Mutating a nanobody against a Capnocytophaga DUF4286 protein

The starting design was a nanobody (VHH) modelled against a DUF4286 domain-containing protein from Capnocytophaga. Its CDR3 loop lay mainly across the target's strands, while CDR2 rested against helices.

Target: MKYIYNLTYHIEEEVYPLWQEWIASRLEPLLRQSKCSAAKLLQIHTDALGSKAFGVQYEAEKEEDIVHFQEVVEAPHRKELFLQFGEKVLIFGTLLTVEKEWKR

Starting nanobody: EVQLVESGGGLVQAGGSLRLSCAASGFTFSRSSMGWYRQAPGKQRVVVASILAFGQTFYPDSVKGRFTISRDNAKNTVYLQMNSLKPEDTAVYYCAKENPFDPSRPHWGQGTQVTVSS

Modelled complex:
Amino acid sequence: MKYIYNLTYHIEEEVYPLWQEWIASRLEPLLRQSKCSAAKLLQIHTDALGSKAFGVQYEAEKEEDIVHFQEVVEAPHRKELFLQFGEKVLIFGTLLTVEKEWKR
Amino acid sequence: EVQLVESGGGLVQAGGSLRLSCAASGFTFSRSSMGWYRQAPGKQRVVVASILAFGQTFYPDSVKGRFTISRDNAKNTVYLQMNSLKPEDTAVYYCAKENPFDPSRPHWGQGTQVTVSS
Repeated sequence: MKYIYNLTYHIEEEVYPLWQEWIASRLEPLLRQSKCSAAKLLQIHTDALGSKAFGVQYEAEKEEDIVHFQEVVEAPHRKELFLQFGEKVLIFGTLLTVEKEWKR
Repeated sequence: EVQLVESGGGLVQAGGSLRLSCAASGFTFSRSSMGWYRQAPGKQRVVVASILAFGQTFYPDSVKGRFTISRDNAKNTVYLQMNSLKPEDTAVYYCAKENPFDPSRPHWGQGTQVTVSS
């Protein structure tokens, strides 16, 4: 695994229960529509009051699979997210490269 | 240190255009998504454009078709072309780099004032 594409969600507290239910049914389909090999949902613990933060990390072996994800999977997902939650949920993508990995 | 410096704001008549620029340093610009936000007096700061590392763009309906975000990775610069400006576009405009592991604390520029007269 060479690349990780991290989608960060920033969710205002008032819509968090609805978003949590909404995203649970969508993660597996988003992965299935992609060329990514795996996905994991992570809660990001912050000091912020009034909001929650989550990351979904998609794994891919090729950079072009991340470009494909952005164009085919992420773009429609962002439109649906905005229709449902407006500005109360923000979403950001970050490209990471796995430099080294150790396992015990 | 992440630094973001906005420029290009000013006073413009309704129907006019402005182009904002944001010079970025202190991070790998070509691999980062960037955004433009605005804040009107007494209101929350809200997103008006986003651009991903590979060039995909997103806009809320309030500015879609009028605003265009773009990037120049050779110059580490993100732009906001604002056309058909309306008085309700009056705000301080901020360039942003998102913090993926603390999204409540993005990196902000200083902001640039845009004032649209009727």

All structures and outcomes here were computed by predicting the complex and assessing its interface, and none was measured. Numbering runs sequentially along each chain, and residues are the nanobody's unless marked as the target's. Each step was made on, and compared with, the best design so far, called the baseline.

The first step, P100Y/P103K, replaced two CDR3 prolines. P100 hydrogen-bonded through its backbone to target T8 and touched target T94, while P103 nestled against target T8, H10, A53 and F92. The variant was predicted to bind worse and was dropped. It could not be placed reliably, perhaps because the compact, rigid prolines had shaped the loop to fit the strands.

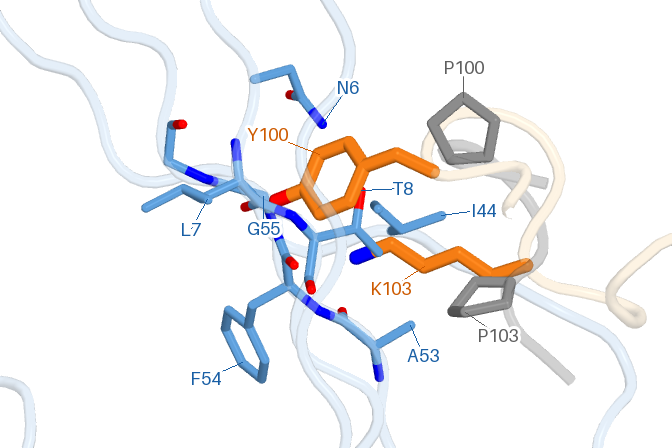
P100Y/P103K laid onto the earlier pose near target N6, T8 and A53, with old side chains gray, new ones orange and target residues blue. Throughout, dashed lines are the polar contacts of just the one model drawn; only those that persist from model to model count as bonds in the text.

Next came R31Y/L52D. In CDR1, R31 only grazed target T97, and in CDR2, L52 leaned on target Q70. This pair was predicted to bind better and became the baseline. D52 formed a salt bridge with target R78, despite lying near the like-charged target E74, while Y31 found no consistent partner. Elsewhere, S33, F54 and Q56 gained contacts with target F92, Y5 and R78, respectively. The salt bridge is a plausible contributor, but neither mutation was tested alone.

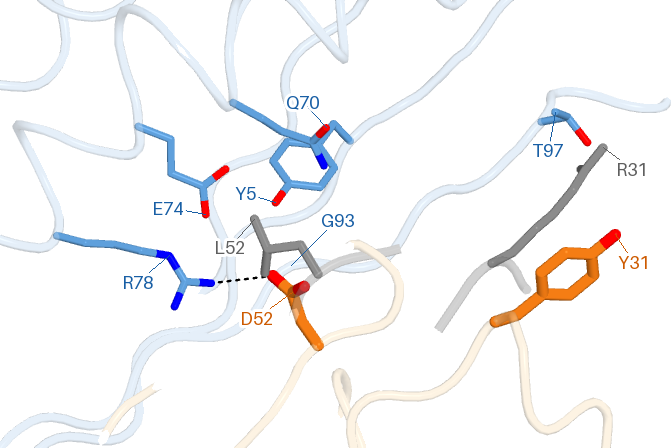
R31Y/L52D with target Q70, E74, R78 and T97.

F101Y added a hydroxyl to a CDR3 ring that brushed target N6, I44, Q57 and L96. Predicted binding was far worse, and F101 stayed. No dependable pose emerged. The hydroxyl may have lacked room or a hydrogen-bond partner, although such light contacts offered little evidence.

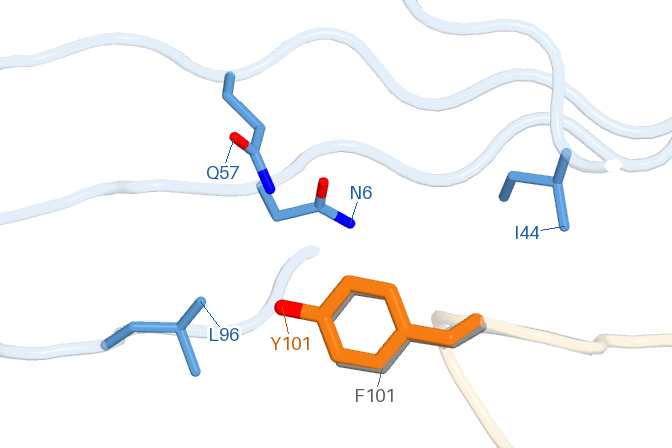
F101Y among target N6, I44, Q57 and L96.

In CDR2, F54H put a smaller, more polar ring where phenylalanine lay against target Y5, Q70 and L95. The variant was predicted to bind about as well, and the baseline stood. H54 kept only target Q70, while V47 reached target L90 and F58 left target E87. The phenyl ring's wider contacts apparently brought little net benefit.

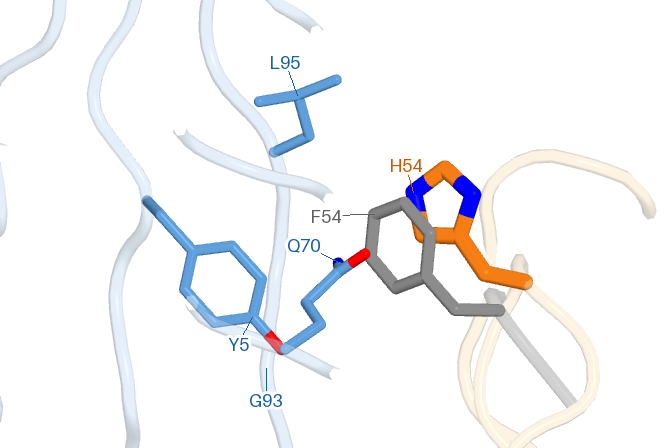
F54H beside target Y5, Q70 and L95.

S104F enlarged a CDR3 serine that skimmed target H10, T46, A48 and S51. The resulting nanobody was predicted to bind far worse and was set aside. Its placement was uncertain, but a bulky ring may not have fitted beside this target loop.

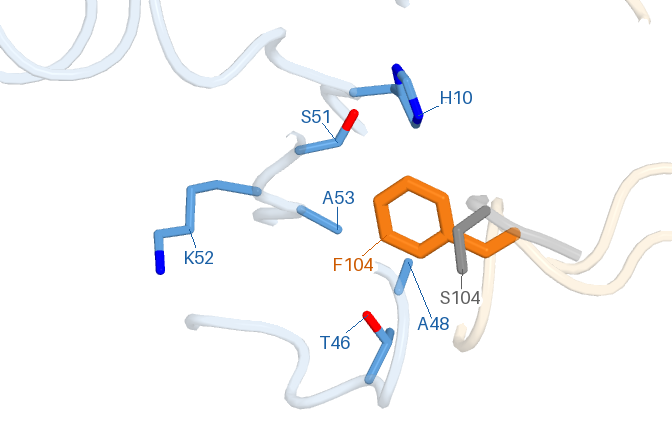
S104F near target H10, T46, A48 and S51.

E98R reversed the charge of a CDR3 residue resting on target F92. With arginine, the design was predicted to bind better, and the mutation was carried forward. R98 lay on the same ring. Elsewhere, F54 traded target Y5 for target V67, F58 left target E87, and D61 left target F82. Arginine can interact favorably with aromatic rings, though simply removing a carboxylate from beside a hydrophobic surface could also explain the gain.

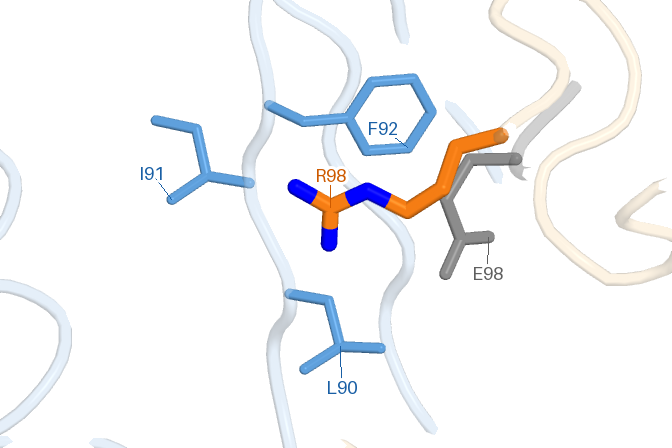
E98R with target L90, I91 and F92.

F54S removed the ring that now touched target E63, I66, V67, Q70 and L95. The serine variant was predicted to bind better and took over as the baseline. S54 touched only target Q70, but neighboring A53 gained a backbone-to-backbone hydrogen bond with target G93. F58 shifted from target F82 to target E87, which the like-charged D61 also approached. Serine may have let CDR2 settle against the target strand, exchanging side-chain packing for backbone pairing.

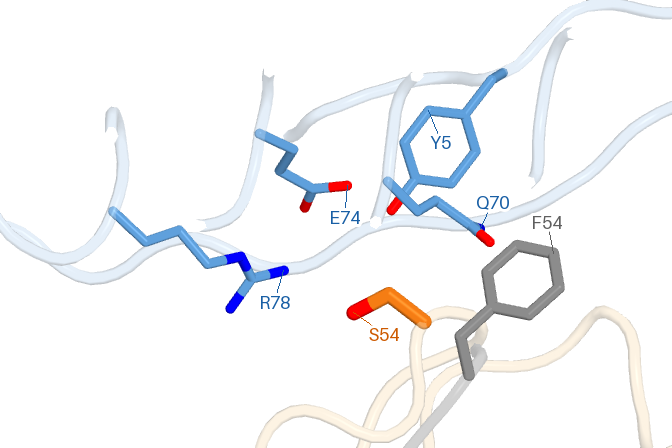
F54S near target Y5, Q70, E74 and R78, with the old binder laid onto the new pose.

R98L exchanged the arginine on target F92 for an uncharged side chain. Predicted binding hardly changed, so R98 remained. Leucine covered the same ring. S33 gained a hydrogen bond to the backbone of target G93, and Q56 bonded to target E74 and R78, while Y31 lost its backbone bond to target L95 and its packing against target L95 and T97. Since leucine served as well as arginine, the earlier gain probably owed more to losing glutamate than to adding positive charge.

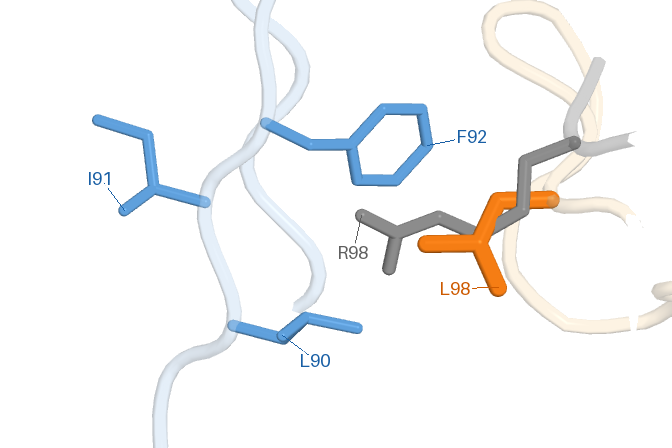
R98L beside target L90, I91 and F92.

S33K/D102Y altered a CDR1 serine against target F92 and a CDR3 aspartate against target T46. Together they were predicted to bind far worse, and neither was kept. The variant had no trustworthy pose. Lysine might have crowded the target strand, but its effect could not be separated from the tyrosine's.

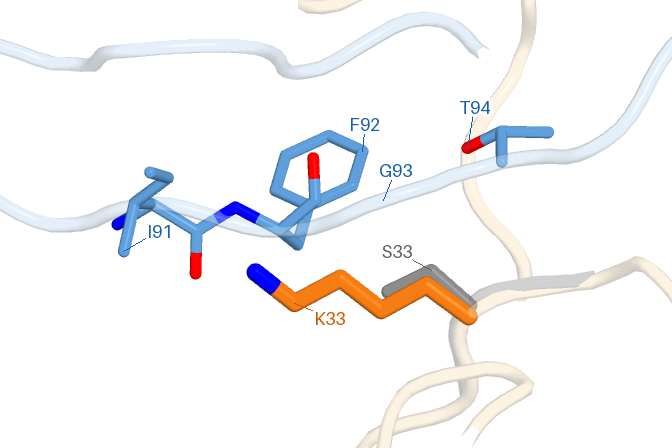
S33K laid onto the earlier pose near target F92, G93 and T94.

The following step, S54H/Q56W, enlarged two CDR2 residues that touched target Q70 and R78, respectively. The design was predicted to bind much like the baseline, which was retained. H54 hydrogen-bonded to target Q70 and touched target E71, and W56 spread over target Q70, E74, A75 and R78. D52, however, lost its packing against target G93. Added contact with the helix may have been offset by a looser fit at the strand.

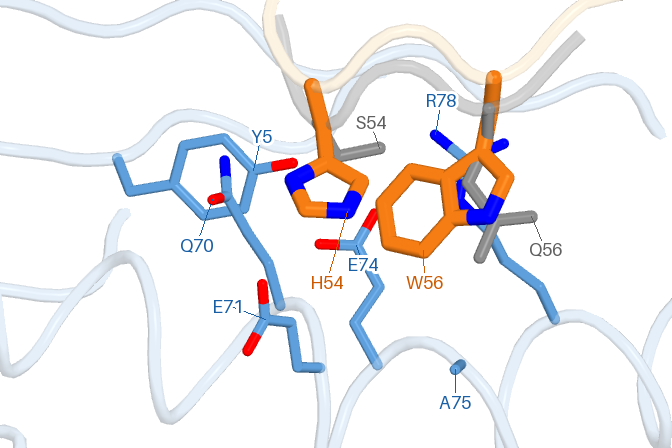
S54H/Q56W along target Q70, E71, E74, A75 and R78.

P100H changed only the proline that bonded to target T8 and rested on target T94. It was predicted to bind far worse, so proline stayed. H100 kept both interactions and also reached target N6 and L96, so the contacts did not explain the loss. Proline's restraint on the backbone may have mattered more than extra packing.

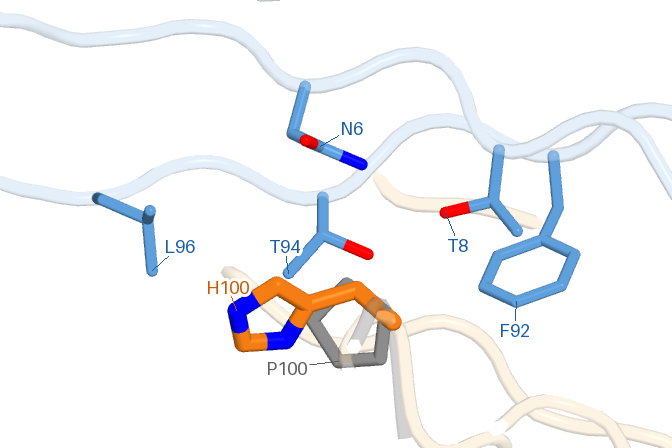
P100H with target N6, T8, T94 and L96.

Further along CDR3, S104V/R105K replaced a serine in glancing contact with target T46 and A48 and an arginine salt-bridged to target D47. Binding was predicted to be about the same, and the pair was not adopted. V104 met target H10 and A48, and K105 preserved the salt bridge. Valine seemingly fitted where phenylalanine had not, while lysine supplied the same charge as arginine.

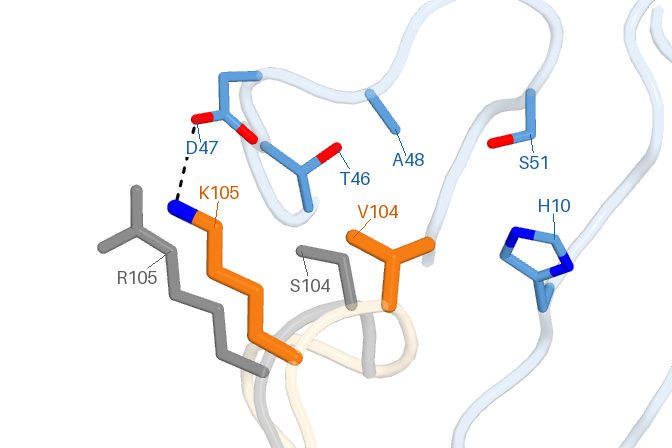
S104V/R105K near target H10, D47 and A48.

P100T/P103H returned to the prolines, with P100 on target T8 and T94 and P103 on target T8, A53 and F92. This combination was predicted to bind far worse and was discarded. It gave no reliable arrangement, again suggesting that the loop's shape depended on one or both prolines.

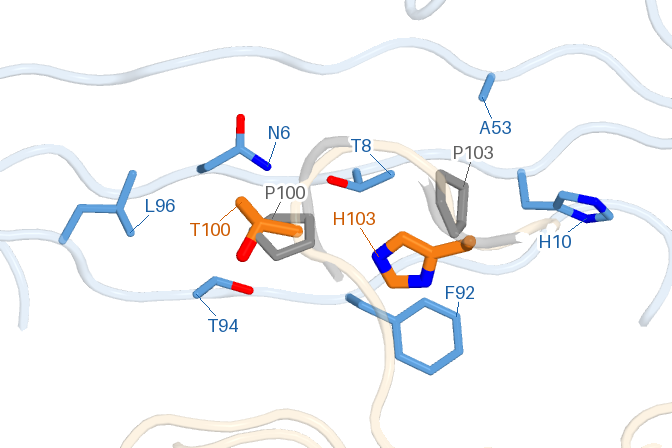
P100T/P103H among target T8, A53, F92 and T94.

S54T added a methyl group to the serine touching target Q70. The variant was predicted to bind far worse, leaving S54 in place. T54 still met target Q70, and V47, F58 and P100 gained contacts with target L90, F82 and F92, respectively. Y31 lost its hold on target L95 and T97, but that had also happened with R98L at no apparent cost. Size alone was no explanation either, since histidine had been tolerated. Threonine's branching close to the backbone may have disturbed the seating of CDR2.

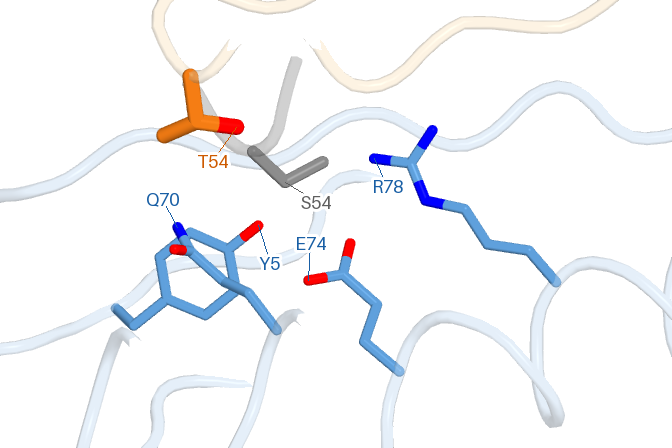
S54T beside target Y5, Q70, E74 and R78.

Y31W/S33L enlarged two CDR1 residues. By now Y31 paired its backbone with target L95 and lay against target L95 and T97, while S33 touched target F92. Modelled binding was far worse, and the baseline held. With no clear pose, crowding at the target strand was only a possibility, and either mutation could have been responsible.

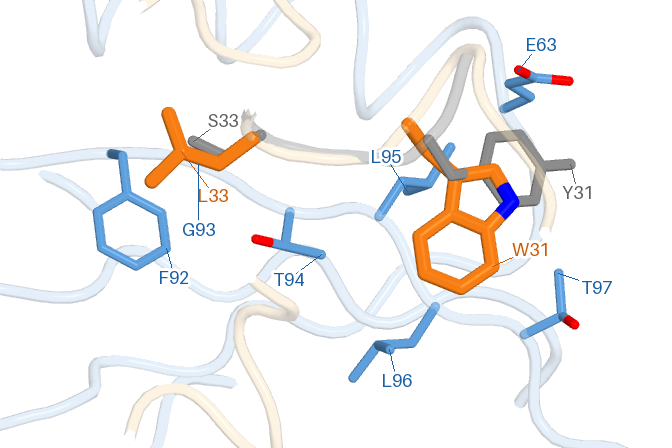
Y31W/S33L laid onto the earlier pose near target F92, L95 and T97.

F101L swapped the ring resting on target L96 for an aliphatic side chain. The two designs were predicted to bind similarly, and F101 was kept. L101 only brushed target N6, I44 and Q57, while P100 gained contact with target N6 and P103 with target I44. Taken with F101Y, this suggested that nonpolar character mattered more here than aromaticity.

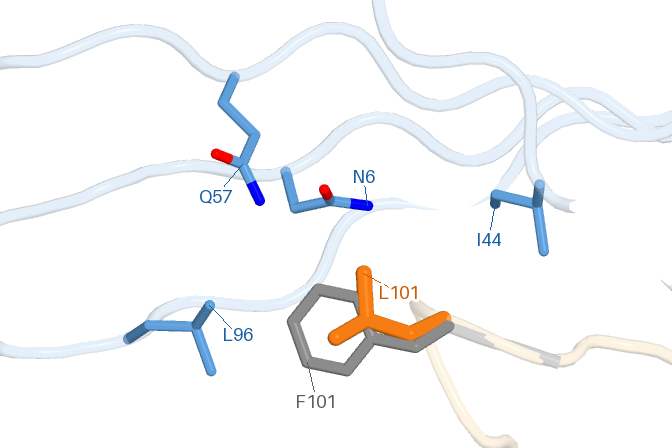
F101L with target N6, I44, Q57 and L96.

S33A/R105G trimmed the serine on target F92 and the arginine paired with target D47. The variant was predicted to bind far worse and was rejected. It could not be positioned with confidence. Glycine cannot form the salt bridge and may have loosened CDR3, but loss of the serine hydroxyl could also have contributed.

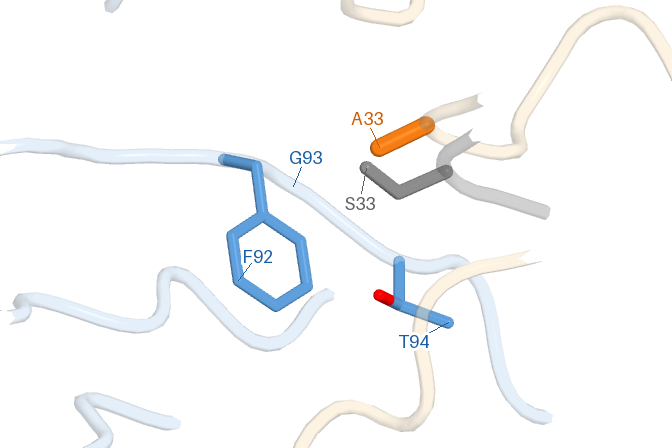
S33A near target F92, G93 and T94.

The best design of the series carried R31Y/L52D/F54S/E98R. It was predicted to bind far better than the start, and its interface was modelled with confidence.

Final nanobody: EVQLVESGGGLVQAGGSLRLSCAASGFTFSYSSMGWYRQAPGKQRVVVASIDASGQTFYPDSVKGRFTISRDNAKNTVYLQMNSLKPEDTAVYYCAKRNPFDPSRPHWGQGTQVTVSS

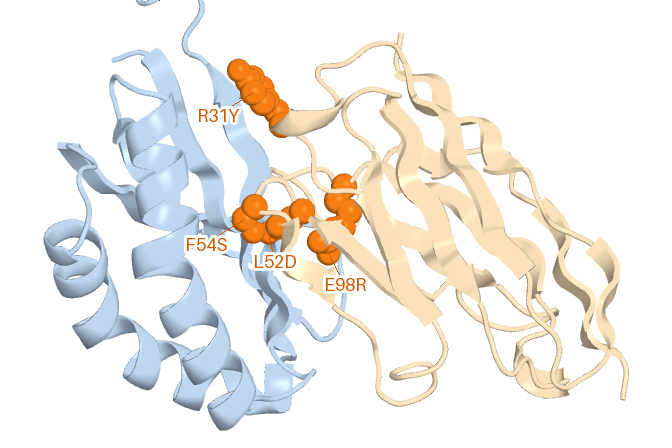
The whole final complex, with the target pale blue, the binder pale orange and side chains that differ from the start as orange spheres.

Overall, the predictions favored a binder fitted closely to the target strand from F92 to T97, with backbone hydrogen bonds from Y31 to target L95 and from A53 to target G93. Y31 arrived together with D52, whose negative charge complemented target R78. Serine was preferred at position 54, and arginine or leucine over glutamate at position 98, against target F92. The rest of CDR3 fared best with prolines at 100 and 103, a nonpolar residue at 101, a small one at 104 and a positive one at 105, facing target D47.

The predictions argued against threonine at 54, histidine at 100, tyrosine at 101 and phenylalanine at 104. They also favored leaving S33 alone, though it was only ever changed alongside another residue. Larger side chains that merely added contacts brought no predicted advantage on this target.